Side-chain swaps in a nanobody against a Phytophthora endoglucanase

The target was xyloglucan-specific endo-beta-1,4-glucanase 1 from Phytophthora nicotianae.

Target sequence: GEYCGQWDWAKSTQYTVYNNLWNKNAAASGSQCTGVDKISGSTIGWHTSYTWTGGAATEVKSYSNAALIFSPKQIKNIKTIPTKMKYSYSHSSGTFVADVSYDLFTSSTATGKNEYEIMIWLAAYGGAGPISSTGKAIATVTIGSNSFKLYKGPNGSTTVFSFVATKTITNFTADLQKFLTYLVNSQGLPSSQYLITLEAGTEPFVGTNAKMTVSSYSAAVN

Starting nanobody, numbered sequentially: EVQLVESGGGLVQPGGSLRLSCAASGFTISDYPMSWVRQAPGKGLEWIGVIMPNGITYYNPSLKSLVTISRDNSKNTLYLQMNSLRAEDTATYYCARIGGVLVDDDDDGMDIWGQGTTVTVSS

The predicted pose of the binder on its target:
Amino acid sequence: GEYCGQWDWAKSTQYTVYNNLWNKNAAASGSQCTGVDKISGSTIGWHTSYTWTGGAATEVKSYSNAALIFSPKQIKNIKTIPTKMKYSYSHSSGTFVADVSYDLFTSSTATGKNEYEIMIWLAAYGGAGPISSTGKAIATVTIGSNSFKLYKGPNGSTTVFSFVATKTITNFTADLQKFLTYLVNSQGLPSSQYLITLEAGTEPFVGTNAKMTVSSYSAAVN
Amino acid sequence: EVQLVESGGGLVQPGGSLRLSCAASGFTISDYPMSWVRQAPGKGLEWIGVIMPNGITYYNPSLKSLVTISRDNSKNTLYLQMNSLRAEDTATYYCARIGGVLVDDDDDGMDIWGQGTTVTVSS
């Protein structure tokens, strides 16, 4: 089934899938519902469907996501973070602005507050853009077979790094540790930071009868 | 037994500050979205905000400048810091856990509530 409440969620052995309509009131009207479609070993299929119209078209309305259930681990002690994400996105004609992104958080302790946020945007539809202090990318980085523009900026008390794919990726396979080690080596992310959160989903800004279907998602922290 | 127990309410002068606590037992608070809600005398429930398992907080825009939600996972305790209190902030304050849903369930909201703690702002 589907769940449509602002903070509703469904849990499996390895993932919690949140509706997470955290900023729904920034839209003049709309709704969003999320559902888990299948679970096969470490792989989950899920979807989220929405309409968000009116209000500030530059504001994110939600972040429906699959959150990996794992024990926090210091970046320096992580060997790999293998992940696969295959998805499709449909919408009615008209304005459509959204991103598809991973969202990772780190902290100086295993149970501490978020200190760094690392986003990896597989898609930026309709001119969606990341948090940036300058409005401009601070680097262009090739990781695996994909090219990303890197942005940096604050979000409250956290520092946000956003890798934005230069071409839309709808069938993604990667080791996310490569993104973290790039930041450690080149951008001052302390390797002693614990990875405490790993999520993947979509940030809609505006859209009508929009649906992201994640046909296959997996992640692990080794 | 799953339980939430609020504490820290009382009488405070206008302009004062107060920190409320919500001690959880029978479950781990960092596994659930946790919320604060208040009810002024003779009024309906007013949502204050939520802390998500990933640590991000979201607030009622009308209260955002006055409140901060935090938690201490080692003590399994949720907090509400309130500053620059006014008479209109007089209310009973509740913490609540937001329960999960099964694929075939109806829409669920806050599934476990504390009994509340009363804050009175008066000179």
């Amino acid at each position: 089934g589907e769940y449509c409440g602002q903070w509703d969620w469904a849990k499996s052995t390895q993932y919690t899938v949140y509706n997470n309509l955290w900023n729904k009131n920034a839209a003049a009207s709309g709704s969003q519902c999320t559902g888990v479609d299948k679970i096969s070993g470490s792989t989950i299929g899920w979807h989220t469907s929405y309409t968000w119209t009116g209000g500030a078209a530059t504001e994110v309305k939600s972040y429906s996501n699959a959150a990996l259930i794992f024990s926090p681990k210091q970046i320096k002690n992580i060997k790999t973070i293998p992940t696969k994400m295959k998805y499709s996105y449909s919408h009615s004609s008209g304005t459509f602005v959204a991103d598809v992104s991973y969202d990772l958080f780190t902290s100086s302790t295993a149970t501490g507050k978020n200190e760094y946020e690392i986003m990896i945007w597989l898609a930026a539809y309709g001119g969606a853009g990341p948090i940036s202090s300058t409005g401009k990318a601070i680097a262009t980085v090739t990781i695996g077979s994909n090219s990303f523009k890197l942005y940096k900026g604050p979000n409250g008390s956290t520092t946000v790094f956003s890798f934005v794919a230069t071409k839309t990726i709808t069938n993604f396979t990667a080791d996310l540790q490569k993104f973290l080690t790039y930041l450690v080596n080149s951008q001052g992310l302390p390797s002693s930071q614990y990875l405490i959160t790993l999520e993947a989903g979509t940030e809609p800004f505006v859209g009508t009868n929009a649906k992201m279907t994640v046909s296959s998602y997996s992640a692990a922290v080794n | 037994e799953v339980q939430l127990v609020e504490s820290g309410g009382g009488l405070v002068q206008p302009g004062g500050s107060l920190r409320l606590s919500c001690a959880a037992s029978g479950f781990t608070i960092s596994d659930y979205p946790m919320s604060w809600v208040r009810q002024a005398p003779g009024k309906g429930l007013e949502w204050i905000g939520v802390i998500m398992p990933n640590g991000i907080t979201y607030y009622n825009p009308s209260l955002k400048s006055l409140v901060t939600i935090s938690r201490d996972n080692s003590k399994n305790t949720l907090y509400l810091q309130m500053n620059s209190l006014r008479a209109e902030d007089t209310a009973t304050y509740y913490c609540a856990r937001i329960g999960g849903v099964l694929v075939d369930d109806d829409d669920d909201g806050m599934d476990i509530w504390g009994q509340g703690t009363t804050v009175t702002v008066s000179s």

Every structure and change in binding here was predicted, not measured.

Trial 1 made the binder swaps V50M, G55S and G100M. Val50 rested on target Trp7, while the glycines grazed target Asn114 and Trp9. Afterward, the binder was predicted to hold on more loosely than the incumbent, the starting design. Met100 gained packing along target Trp9 to Lys11 and Met50 kept its partner, so the contacts did not explain the loss.

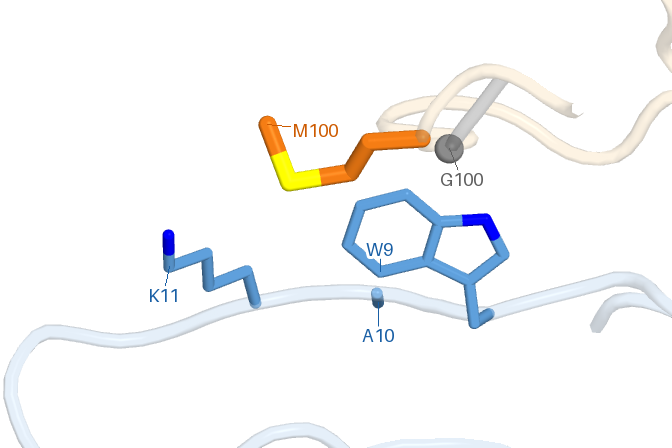
G100M beside target Trp9, Ala10 and Lys11, with the old side chain gray, the new one orange and target residues blue. These views use one predicted model apiece and draw its polar contacts as dashes; some don't hold up in repeat predictions, and the text doesn't count them.

Trial 2 combined N54Y, I56F and G99E. Asn54 hydrogen-bonded to target Asn114 and Glu199, Ile56 lay against target Phe105, and Gly99 had a backbone hydrogen bond to target Trp9. The variant performed worse than the incumbent in the model. Those bonds disappeared, although Tyr54 found target Tyr18 and Phe56 kept its packing. Position 99 may have had little room for a side chain.

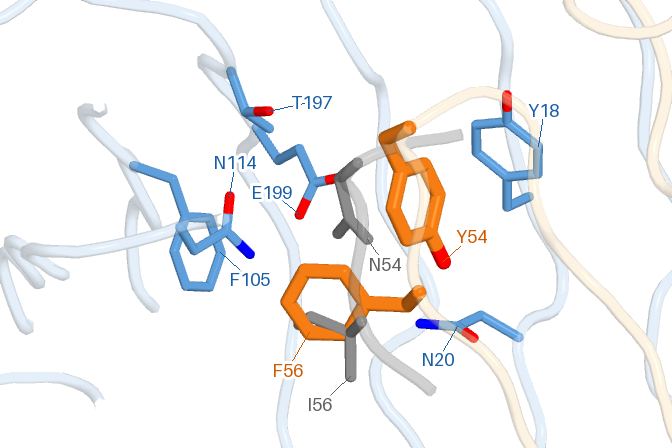
N54Y and I56F with target Tyr18, Phe105, Asn114 and Glu199.

Trial 3 revisited two of those hydrogen-bonding positions with N54L and G99F, adding D107Y where Asp107 sat near the like charge of target Asp8. Computationally, the swaps appeared to compromise binding severely. No reliable pose emerged to show why.

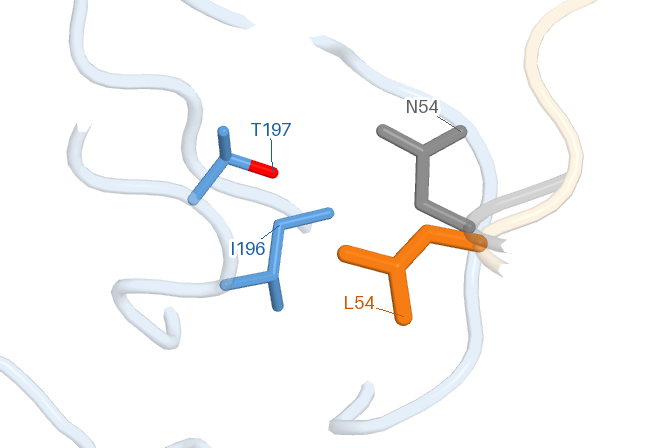
N54L near target Ile196 and Thr197, with the old binder overlaid on the new pose.

Trial 4 tried P33F, M52W and V101E. Pro33 touched target Trp9, Met52 touched target Trp7 and Tyr18, and Val101 paired backbones with target Trp9. The predicted hold was far looser than the incumbent's. The binder's placement was uncertain, leaving crowding by the two new rings only a guess.

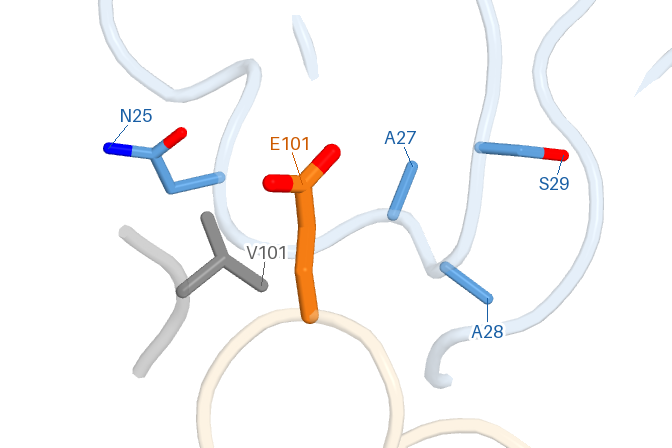
V101E near target Asn25, Ala27, Ala28 and Ser29, with the old binder overlaid on the new pose.

Trial 5 changed CDR2 with M52F, P53L and I56G. Met52 and Pro53 shared target Tyr18, and Ile56 covered target Phe105. This variant was modelled as performing worse than the incumbent. The pose shifted, with Phe52 reaching target Asn20 and Leu53 meeting target Trp9 and Lys11. Losing the hydrophobic packing of Ile56, and of binder Tyr32, may have outweighed those gains.

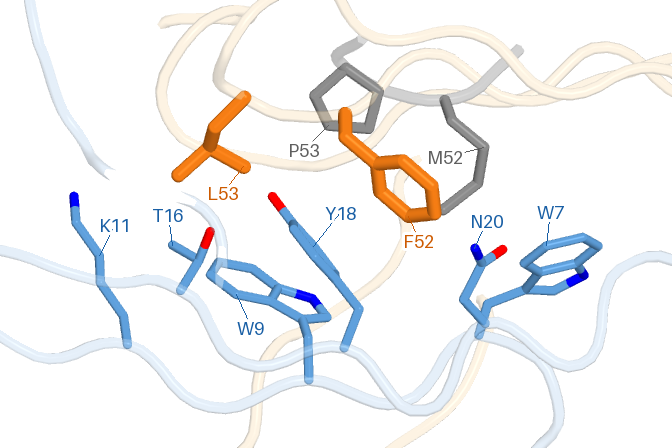
M52F and P53L with target Trp7, Trp9, Lys11, Tyr18 and Asn20.

Trial 6 brought N54A, V101L and D107Y. Asn54 bonded to target Asn114 and Glu199, Val101 bonded to target Trp9, and Asp107 neighboured target Asp8. The set appeared neutral in the predictions. Ala54 lost its bonds, Tyr107 found no lasting partner, and Leu101 added a backbone bond to target Lys11 and packing against Ala10. Gains and losses perhaps cancelled.

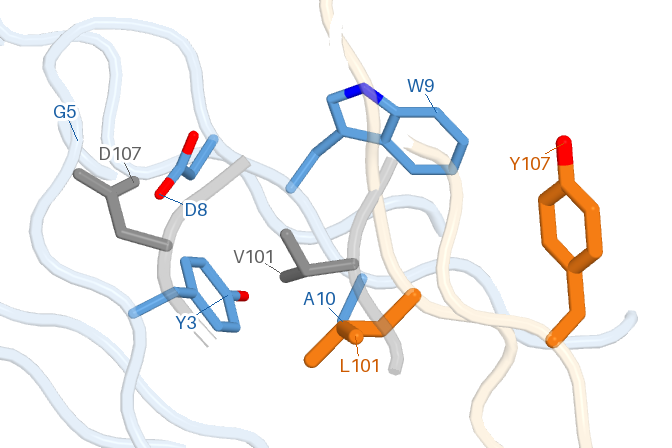
V101L and D107Y with target Asp8, Trp9 and Ala10.

Trial 7 combined P53I, N54E and V103L. Pro53 leaned on target Tyr18, Asn54 held its two bonds, and Val103 had no stable contact. After these swaps, the binder was predicted to hold on far more tightly, and it became the incumbent. In a shifted pose, Ile53 met target Trp9 and made a backbone bond to Tyr18, while Glu54 hydrogen-bonded to target Thr16 and Tyr18. Leu103 paired backbones with target Lys11 and settled among target Ala10, Ser12, Val36 and Ile39. The longer leucine probably reached a hydrophobic patch, and the carboxylate probably suited the two hydroxyls, but no swap was tested alone.

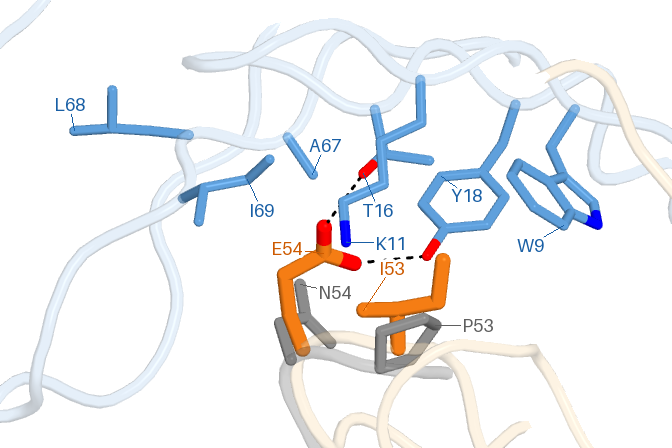
N54E and P53I near target Trp9, Thr16, Tyr18 and Ala67, with the old binder overlaid on the new pose.

Trial 8 made V101T and M110E. Val101 now paired backbones with target Trp9 and Lys11, while Met110 had no regular partner. The variant performed slightly better than the incumbent in the model, and both swaps were kept. Contacts at both positions were unchanged, leaving the small gain unexplained.

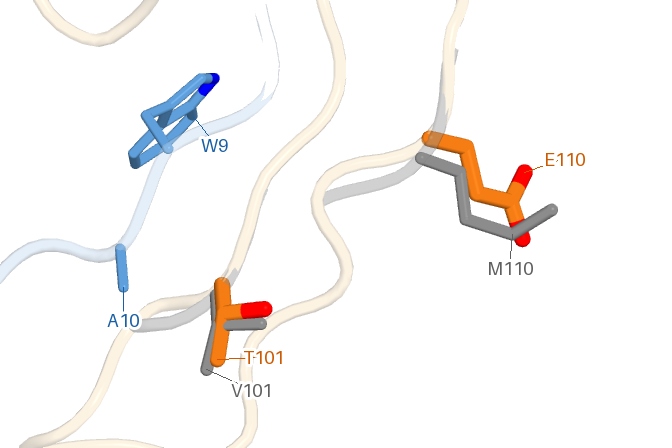
V101T and M110E with target Trp9 and Ala10.

Trial 9 tried M52L, L102D and G109S. Met52 touched target Trp7, Tyr18 and Asn20, Leu102 touched target Trp9 and Lys11, and Gly109 touched nothing consistently. The computed effect appeared neutral, so the incumbent stayed. Leu52 kept only target Tyr18, and Asp102 and Ser109 made glancing contacts, suggesting that the lost packing mattered little.

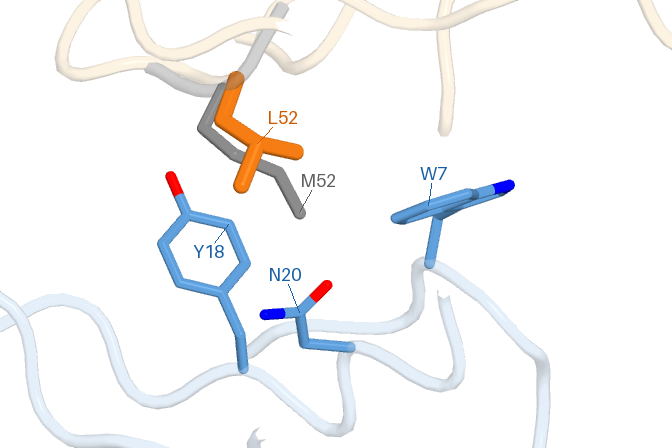
M52L with target Trp7, Tyr18 and Asn20.

Trial 10 brought P33V, M52F and G109S. Pro33 sat on target Trp9, Met52 had its three partners, and Gly109 had none. The predicted hold was slightly tighter, making this the incumbent. Val33 added target Tyr18, Phe52 kept all three partners, Ser109 brushed target Trp9, and binder Ile53 reached target Lys11. A snugger fit around the target's aromatic rings may have helped.

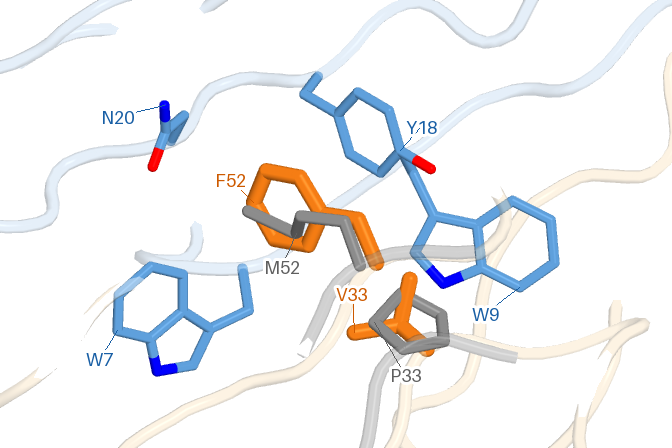
M52F and P33V with target Trp7, Trp9, Tyr18 and Asn20.

Trial 11 combined E54Q, Y58F and G99W. Glu54 bonded to target Thr16 and Tyr18, Tyr58 to target Asn20, and Gly99 to target Trp9. The variant was predicted to perform far worse than the incumbent. Gln54 traded target Thr16 for Glu199, and Phe58, lacking the hydroxyl, kept only target Trp22. Trp99 retained the backbone bond and lay against target Tyr3 and Asp8. Lost polar contacts or added bulk could have been responsible.

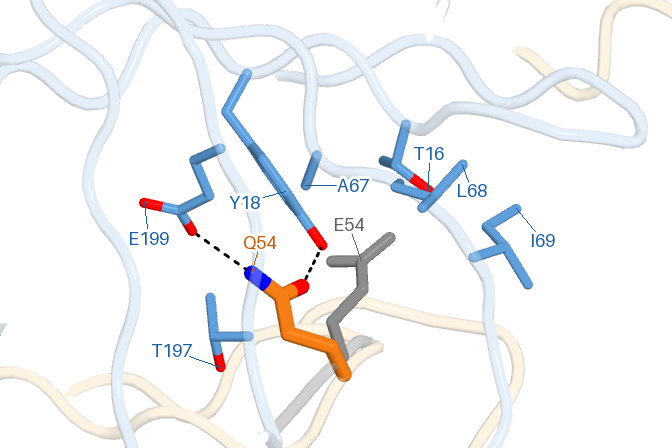
E54Q with target Thr16, Tyr18, Ala67 and Glu199.

Trial 12 made F52L, L102D and D105T. Phe52 spanned target Trp7, Tyr18 and Asn20, Leu102 touched target Trp9, and Asp105 had no lasting contact. In the model the swaps appeared neutral, and they were not kept. Leu52 retained only target Tyr18, Asp102 skimmed target Lys11 and Thr105 stayed free, again suggesting tolerant positions.

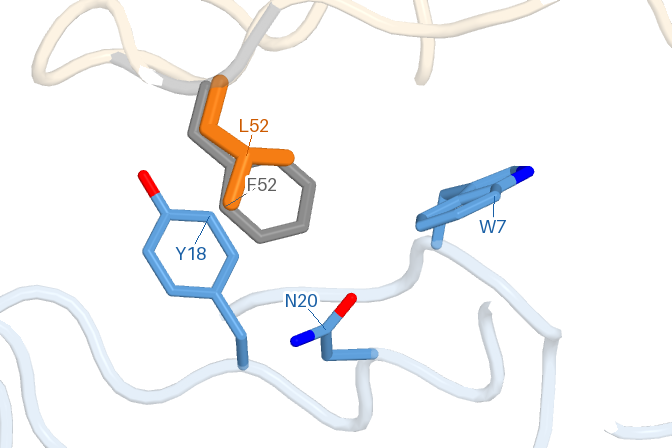
F52L with target Trp7, Tyr18 and Asn20.

Trial 13 paired E54T with L103Y. Glu54 bridged target Thr16 and Tyr18, and Leu103 filled the patch around target Val36 and Ile39. Afterward, the binder was expected to hold on far more loosely than the incumbent. Thr54 lost both bonds, Tyr103 kept its backbone pairing but packed only against target Ser12 and Ile39, and binder Gly99 lost its bond. Threonine was plausibly too short, and tyrosine too bulky.

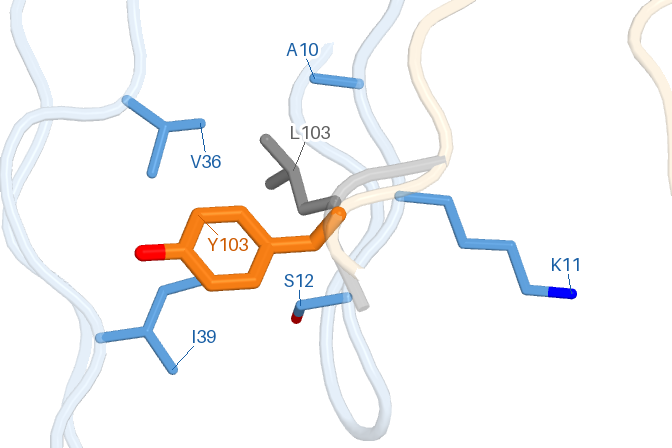
L103Y with target Ala10, Lys11, Ser12, Val36 and Ile39.

Trial 14 tried I53V, G99E and G100I. Ile53 contacted target Trp9, Lys11 and Tyr18, while Gly99 bonded to target Trp9 and Gly100 grazed it. The variant's predicted performance was worse than the incumbent's. Ile100 gained packing, but Val53 kept only target Trp9, and positions 53, 99 and 101 each lost a backbone bond. Replacing the glycines may have distorted CDR3.

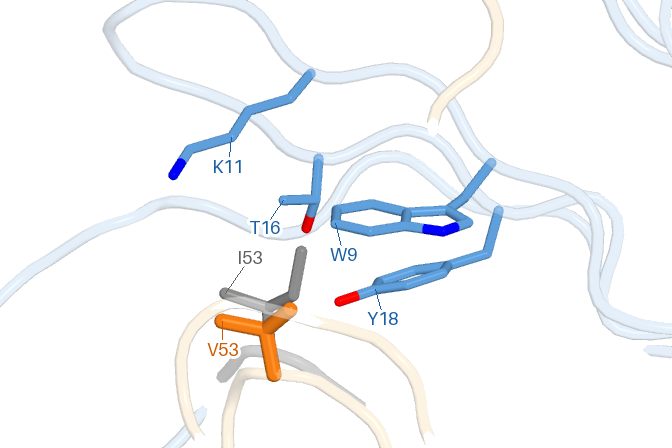
I53V with target Trp9, Lys11, Thr16 and Tyr18.

The best design came from trial 10 and carried P33V, M52F, P53I, N54E, V101T, V103L, G109S and M110E. It was predicted to bind far better than the start, with a confidently modelled interface.

Final sequence: EVQLVESGGGLVQPGGSLRLSCAASGFTISDYVMSWVRQAPGKGLEWIGVIFIEGITYYNPSLKSLVTISRDNSKNTLYLQMNSLRAEDTATYYCARIGGTLLDDDDDSEDIWGQGTTVTVSS

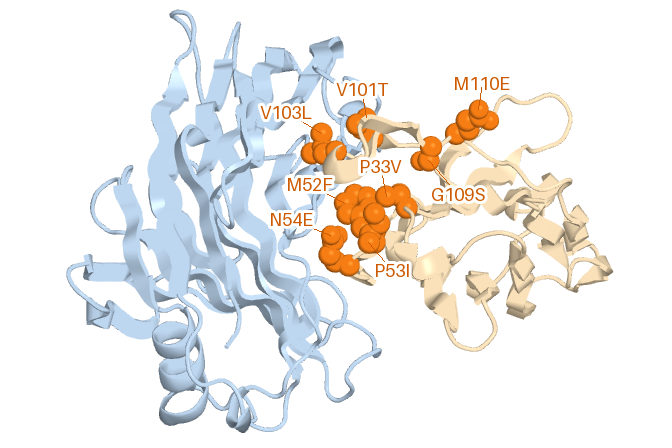
The final complex, with the target pale blue, the binder pale orange and side chains that differ from the start as orange spheres.

Overall, the predictions favored a binder that surrounded target Trp7, Trp9 and Tyr18 with hydrophobic side chains, here Tyr32, Val33, Trp47, Val50, Phe52, Ile53 and Ile98. They also favored CDR3 backbone pairing with target Trp9 and Lys11 through positions 101 and 103. The largest gain came jointly from isoleucine at 53, glutamate at 54 facing target Thr16 and Tyr18, and leucine at 103 against target Val36 and Ile39. Binder position 52 accepted methionine, leucine or phenylalanine, 101 accepted valine, leucine or threonine, and 102 tolerated aspartate.

The swaps to avoid, though all were judged in combination, were replacing binder Gly99 or Gly100, changing Ile56, removing the Tyr58 hydroxyl, exchanging Glu54 for glutamine or threonine, and putting tyrosine at 103. The predictions also strongly disfavored Phe33, Trp52 and Glu101 together in the binder.